The target is an SMI1/KNR4 family protein from Cellulomonadaceae, and the sequence used may be one domain of it. Its site combines loops rich in acidic and aromatic residues with exposed parts of helices, and the binder is a helical minibinder of 76 residues. All structures and changes in binding described here are predictions, not measurements.

Target sequence: MDPIRWDALIAHLASARHNLSQVAPEVYPLTIPHLAATPDQLTGAEARLGYPLDPLYRELLGYGNGWPQLVFTGDMLGTDDLGQGPRWDQGQELLDLYYENCDTSELPERDQLYPIYASQHDLNVMALRKDGPVTNGGHEVIWLYTEINGRWANTLQWWLACIEIVNNATAYFENPATPR

Starting binder: SKEEERKRLEELLEALKELREEDFKKFDKPHPKPSGDDDSDEEKERWEKLKKAVEKSAGKYEIDIVKKALEDLDKQ

Co-folded model of the target and the binder:
């Protein structure tokens, strides 16, 4: 597989986020990713978790180590958030909420998911699988919001979907009569 | 101008309220009523807890931000 151009993909999402911030700056201000994770930060996070990070997510963190309000109100977790802290705790609580209260027959076992995005303000959580099929070196990402709201074969497909989601939000706030 | 900003914020507020209503519609699908064979008060209680969590969270944060911005604009 050709190397993933995470620098270009981050720039693309930042551009999409900029456009959204122009139409709804009060609620969706422009944000940027944190500086790239160092090797020590990556290995430290894995040591704290007790399992390795997904290879594609690990690679992405090497270009941007978390991103506040990546999509809507939720934050992409960085190495300091993995296994500890309010973003991790919120992501775990949201996953617990869904597994305790919803039909999970189409979901992996609860212990096979860890959050990589969580909102402090609503029920949005996105999680990586530790198990199951590997596509281009990465496992599936699952978005839960009231139900399964999205599934992507790996972190790259997830990132491309985030760009699309942000662009659709911009179109909605430019013309609310347009279906999203 | 101040009046143009007020109109923009009011339109944003209405757009956010519409999103909140769409979220409620997705969650508020009819839940199958228990049959005479189903004594699951626990399932009903879990469903009500999830419903309350959605009501407290869906779009409320964004709506409250815009309401505050409108209040601040009116005080200028």
């Amino acid at each position: 597989m050709d190397p993933i151009r995470w620098d270009a993909l981050i720039a693309h999402l930042a551009s999409a986020r900029h456009n959204l911030s122009q139409v709804a700056p009060e609620v969706y201000p422009l944000t940027i990713p944190h500086l790239a994770a160092t090797p020590d930060q990556l290995t430290g996070a894995e040591a704290r978790l007790g399992y390795p990070l997904d290879p594609l997510y690990r690679e992405l963190l090497g270009y941007g180590n978390g991103w506040p309000q990546l999509v809507f109100t939720g934050d992409m977790l960085g190495t300091d958030d993995l296994g500890q802290g309010p973003r991790w705790d919120q992501g775990q609580e949201l996953l617990d909420l869904y597994y305790e209260n919803c039909d999970t027959s189409e979901l992996p076992e609860r212990d096979q998911l860890y959050p990589i995005y969580a909102s402090q303000h609503d029920l949005n959580v996105m999680a990586l699988r530790k198990d199951g099929p590997v596509t281009n070196g990465g496992h599936e990402v699952i978005w839960l919001y009231t139900e399964i709201n999205g599934r992507w074969a790996n972190t790259l497909q997830w990132w491309l979907a985030c760009i699309e989601i942000v662009n659709n939000a911009t179109a909605y706030f430019e013309n609310p009569a347009t279906p999203r | 101008s101040k009046e143009e900003e007020r109109k923009r914020l009011e339109e944003l507020l209405e757009a956010l309220k519409e999103l909140r209503e769409e979220d409620f519609k997705k969650f508020d699908k009819p839940h199958p009523k228990p049959s005479g064979d189903d004594d699951s008060d626990e399932e009903k209680e879990r469903w009500e807890k999830l419903k309350k969590a959605v009501e407290k969270s869906a779009g409320k944060y964004e709506i409250d931000i815009v309401k505050k911005a409108l209040e601040d604009l009116d005080k200028q």

At the start, binder helix 1 runs from target E26 past F173 and Y172 to Y145. Helix 2 meets target L97, N101 and L123, while helix 3 lies against V27, Y28, T73 and H121. Each trial edits the reference, the best design so far.

## Trial 1: R46Q

Binder R46, in helix 2, hydrogen-bonds to the backbone of target E100. Following R46Q, predicted binding is greatly reduced, and the edit is dropped. The variant has no reliable pose, so the cause is uncertain and cannot simply be assigned to that hydrogen bond.

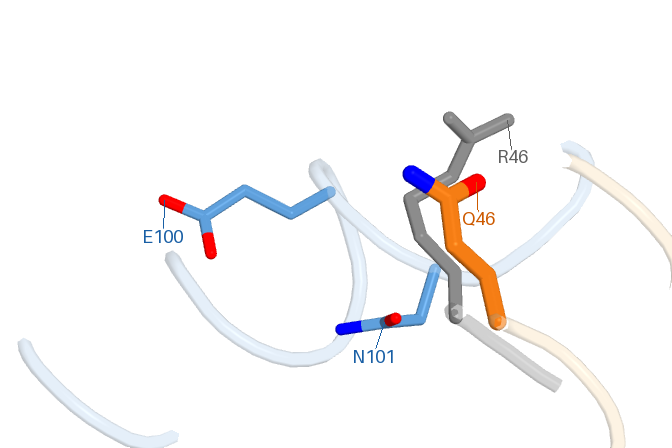
R46Q near target E100 and N101, with the old side chain gray, the new one orange and target residues blue. The close-ups each come from a single predicted structure, whose polar contacts are dashed; the text counts only contacts that most of the models share.

## Trial 2: E18Y

Binder E18, in helix 1, only grazes target Y172 and P176. Should the binder carry E18Y, its affinity is expected to fall, so the reference stands. The complex cannot be modelled with confidence, leaving the loss unexplained.

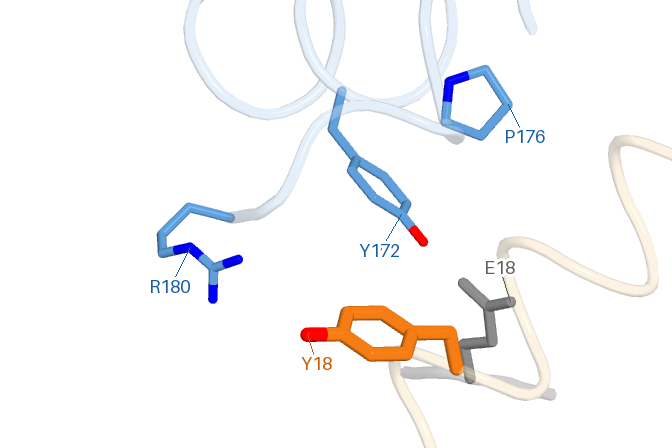
E18Y with target Y172, P176 and R180.

## Trial 3: S35D

Binder S35 lies in a loop and has no lasting contact with the target. S35D, compared with the reference, is predicted to enhance affinity, and it is carried forward. D35 makes no stable contact either. An effect on the loop's conformation is possible, but the interface offers no explanation.

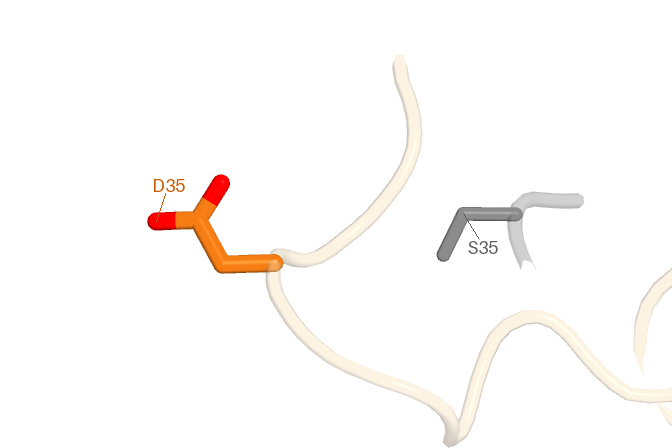
S35D, with the old binder laid onto the new pose and no target residue near enough to draw.

## Trial 4: E62H

Binder E62, in helix 3, packs against target V27, Y28 and T73 and hydrogen-bonds to Y28, although it sits near the like-charged D122. The E62H variant has far lower computed affinity than the reference and is discarded. No dependable pose emerges. Histidine may be unable to match the reach and hydrogen bonding of glutamate, a cost that would outweigh any relief of repulsion.

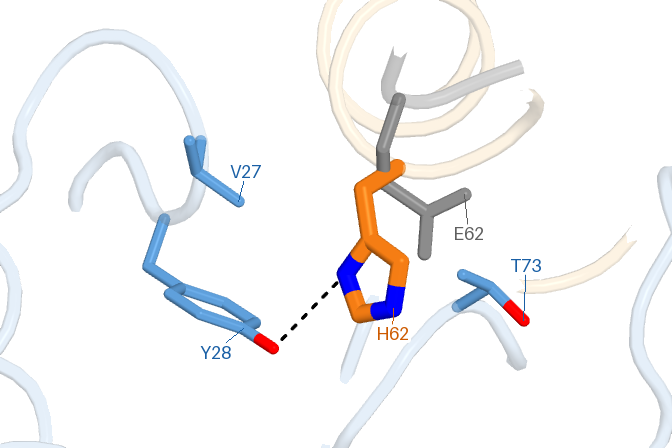
E62H with target V27, Y28 and T73.

## Trial 5: F24L

Binder F24, in helix 1, makes no persistent target contact. For the F24L variant, we expect stronger binding than the reference's, and it becomes the new reference. L24 also stays off the target, but binder K26 now rests against target T146. The smaller side chain may let this part of the helix settle differently.

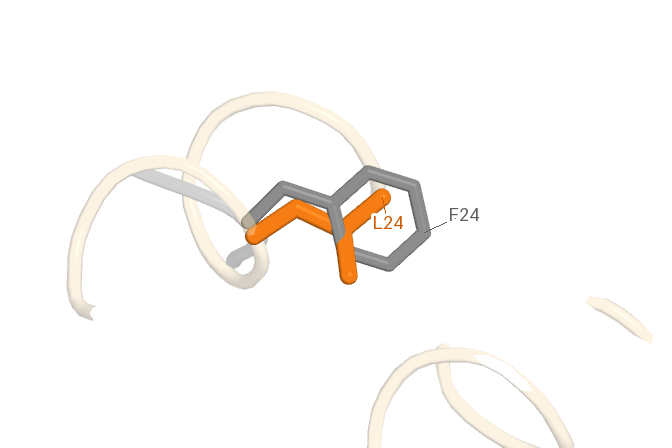
F24L, with no target residue close enough to be shown.

## Trial 6: Y61E

Binder Y61, in helix 3, lies against target T73 and H121. The predicted outcome for Y61E, relative to the reference, is a large loss, and tyrosine stays. E61 touches and hydrogen-bonds to H121 but leaves T73. Binder E62 also loses its hold on target Y28, and binder V54 separates from target T146. The ring probably both covers this patch and positions its neighbor, which a new polar bond cannot make up for.

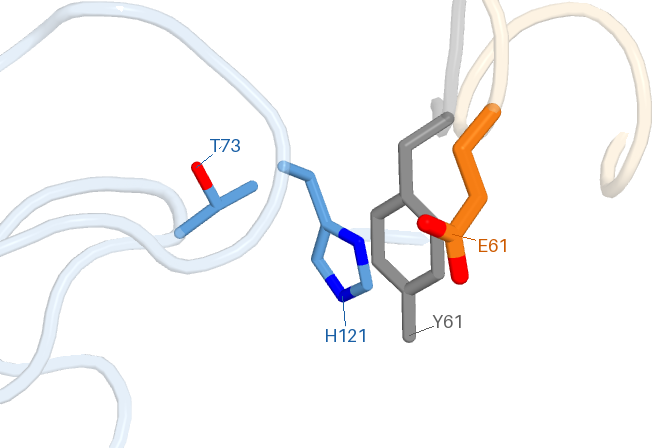
Y61E with target T73 and H121.

## Trial 7: S57M

Binder S57, in helix 2, touches target D122. Following S57M, predicted binding is essentially unaltered, and the edit is not kept. M57 spans target H121, D122 and L123, and binder A53 gains contact with L123, while binder K26 leaves target T146. There is evidently room for a longer side chain, but the gains and losses may cancel.

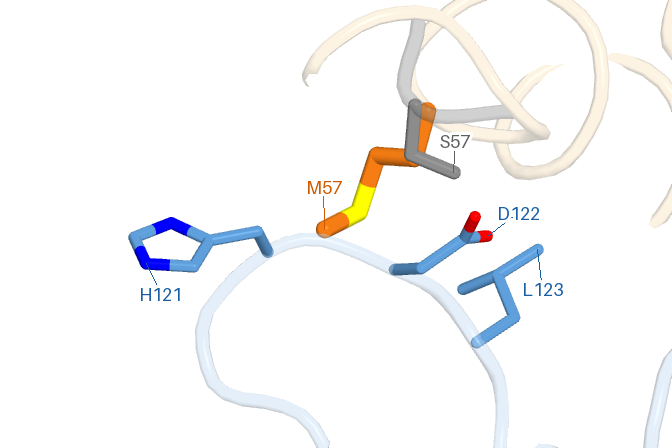
S57M with target H121, D122 and L123.

## Trial 8: E18F

In the current reference, binder E18 hydrogen-bonds to target Y172. Should the binder carry E18F, its affinity is expected to hold about steady, so the reference remains. F18 merely brushes Y172, and target R180 loses its packing with binder L19 and its salt bridge with binder E22. These contacts appear dispensable. Neither aromatic residue helps at this position, though the contacts do not explain why tyrosine fares worse.

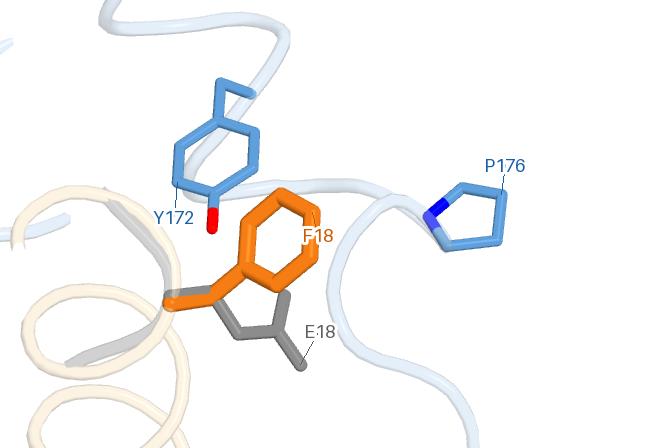
E18F with target Y172 and P176.

## Trial 9: E62G

Binder E62 still sits against target V27, Y28 and T73, with its hydrogen bond to Y28. E62G, compared with the reference, is predicted to reduce affinity sharply and is rejected. Glycine retains only a faint contact with V27. Binder I65 comes off target V27, and binder L12 off target A24. Together with E62H, this suggests that glutamate's particular fit matters, although glycine may also loosen the helix.

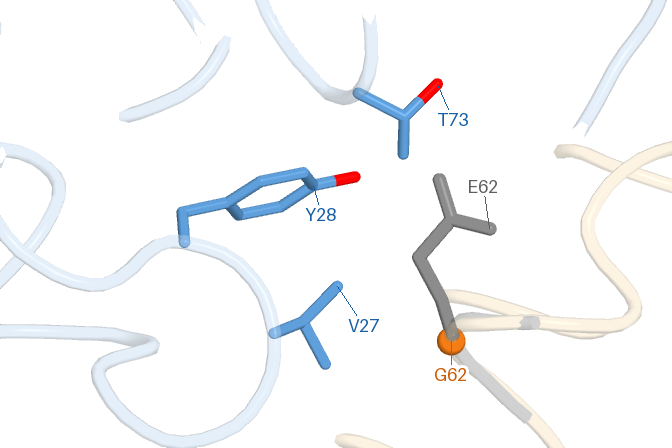
E62G with target V27, Y28 and T73.

## Trial 10: L9R

Binder L9, in helix 1, packs against target E26. The L9R variant has much lower computed affinity than the reference and is set aside. It yields no trustworthy pose. Although arginine could in principle pair with E26, leucine's compact nonpolar shape may matter more here than an opposite charge.

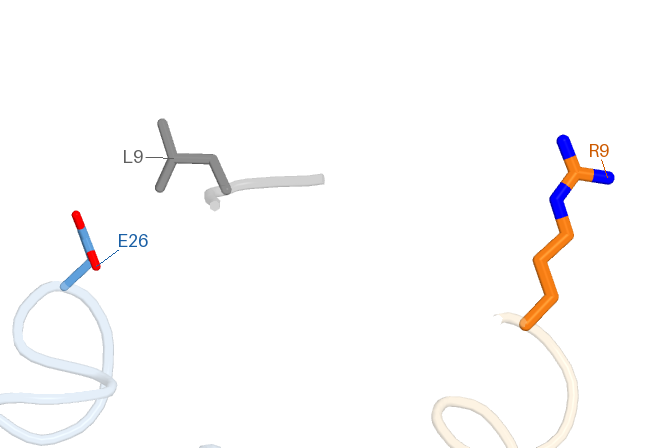
L9R beside target E26, with the variant laid onto the earlier design's pose.

## Trial 11: E21K

Binder E21, in helix 1, has no regular contact with the target. For the E21K variant, we expect binding on par with the reference's, and the edit is not adopted. K21 likewise makes no lasting contact. Binder L12, E18 and E22 lose their respective links to target A24, Y172 and R180, which suggests that these contribute little.

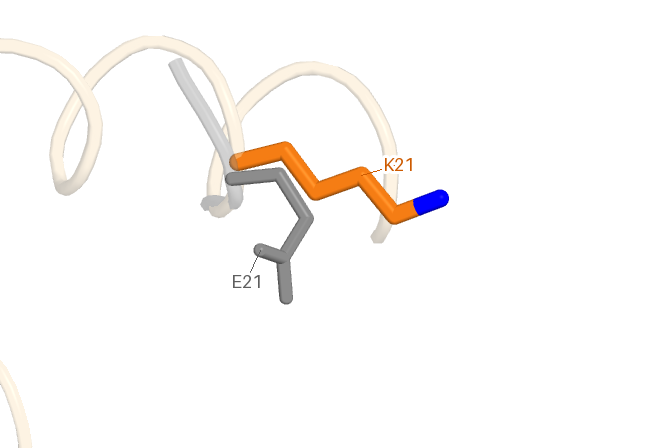
E21K, with no target residue within drawing range.

## Trial 12: P30V

Binder P30, at the end of helix 1, does not steadily touch the target. The predicted outcome for P30V, relative to the reference, is a gain, and the edit joins S35D and F24L. V30 packs against target E147. Binder K26 exchanges its contact with target T146 for a salt bridge to E147 and a hydrogen bond to N149, and binder H31 hydrogen-bonds to the T146 backbone. Binder L12 and L50 lose contact with target A24 and Y98, respectively. Removing proline's backbone constraint plausibly lets this segment fit the target loop more closely.

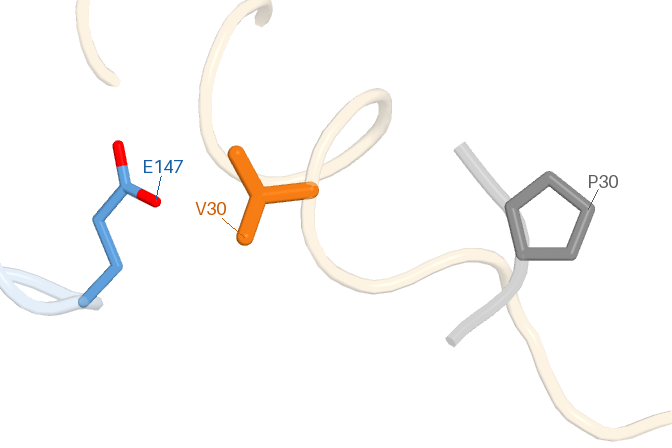
P30V beside target E147, with the old binder laid onto the new pose.

## Trial 13: L16M

Binder L16, in helix 1, rests on target F173. Following L16M, predicted binding is little changed, and leucine is retained. M16 keeps the F173 contact, as expected of a similar nonpolar side chain. Binder A15 and E18 lose contacts with target P176 and Y172, and binder E5 approaches the like-charged target E26, all at no evident net cost.

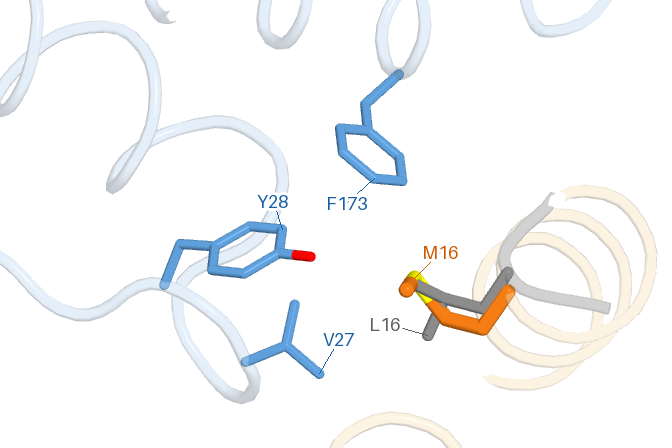
L16M with target V27, Y28 and F173.

## Trial 14: R46G

In this reference, binder R46 packs against target N101 and no longer bonds to E100. Should the binder carry R46G, its affinity is expected to stay about level, and the reference is unchanged. G46 hardly reaches N101, binder L50 regains target Y98, and binder E5 nears target E26. Arginine thus seems unnecessary here. The large predicted loss with R46Q arose in the starting design, so the difference may reflect the background or glutamine itself.

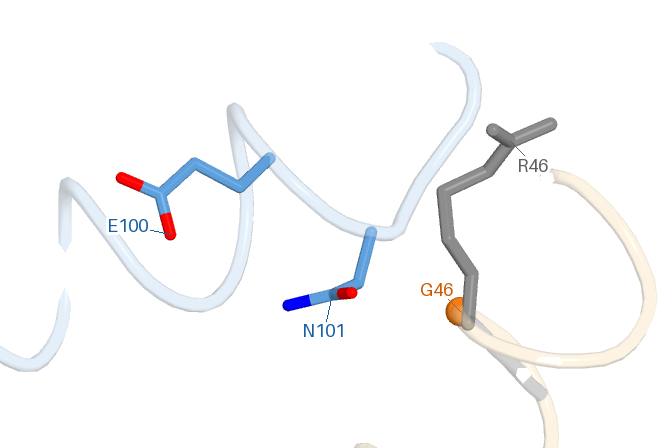
R46G with target E100 and N101.

## Trial 15: L12R

Binder L12, in helix 1, contacts target F173. L12R, compared with the reference, is predicted to preserve affinity and is not carried forward. R12 instead touches target A24, hydrogen-bonds to the V23 backbone and forms a salt bridge with E26. Binder R8 loses its own bridge to E26, and binder L19 leaves F173. The new arginine probably trades one set of interactions for another of similar value.

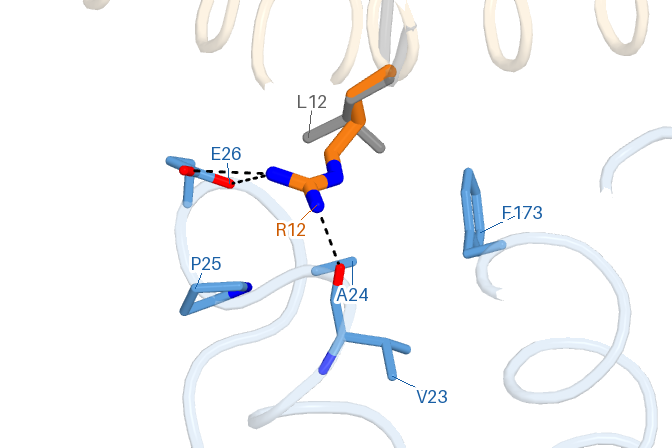
L12R with target V23, A24, P25, E26 and F173.

## Trial 16: L16K

Binder L16 again starts against target F173. The L16K variant has computed affinity similar to the reference's and is not retained. K16 keeps that packing and hydrogen-bonds to target Y28, while binder L12 regains target A24. Binder A15 and E18 lose hydrogen bonds to target Y172, A15 leaves target P176, and binder E5 nears target E26. As with methionine, a long aliphatic chain appears sufficient to cover F173.

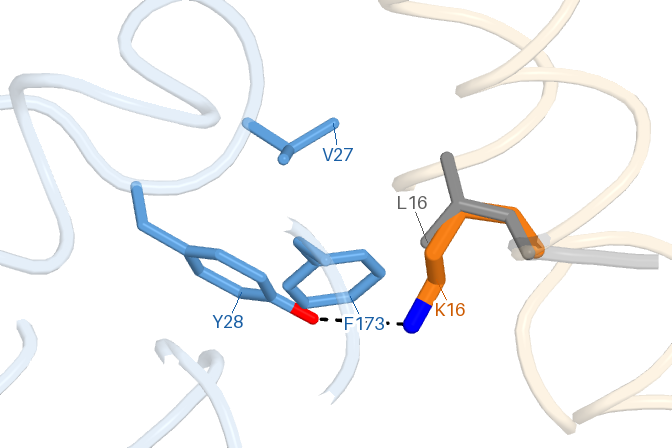
L16K with target V27, Y28 and F173.

## The final design

The best design carries F24L, P30V and S35D. It has a confidently modelled interface and is predicted to bind far better than the starting binder.

Final binder: SKEEERKRLEELLEALKELREEDLKKFDKVHPKPDGDDDSDEEKERWEKLKKAVEKSAGKYEIDIVKKALEDLDKQ

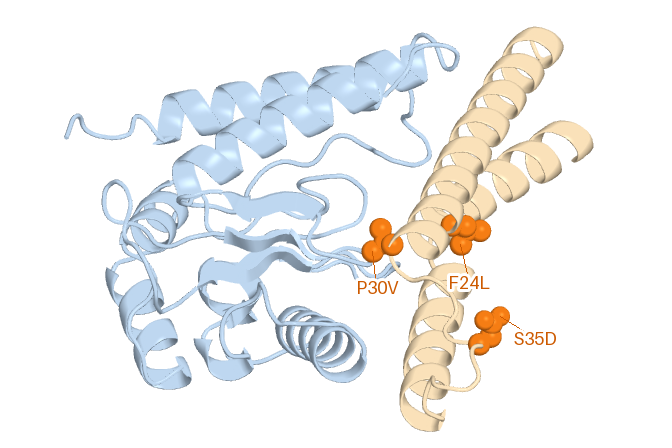
The final complex, with the target pale blue, the binder pale orange and side chains that differ from the start as orange spheres.

## What the target wants from a binder

The predictions favor keeping binder Y61, an aromatic ring against target T73 and H121, and E62, a glutamate that packs against and hydrogen-bonds to target Y28. They also favor nonpolar L9 against target E26. Binder L12, A15, L16 and L19 cover target F173, with some latitude: position 12 accepts arginine, and position 16 accepts methionine or lysine.

At the end of helix 1, the models prefer valine to proline at binder position 30, with K26 and H31 engaging target T146, E147 and N149. Binder L24 and D35 are also favored, apparently through indirect effects.

The edits to avoid are acidic replacement of Y61, histidine or glycine at 62 and arginine at 9, along with glutamine at 46 and tyrosine at 18, both tested only in the starting design. Extra contacts alone, as with S57M, do not ensure a predicted gain.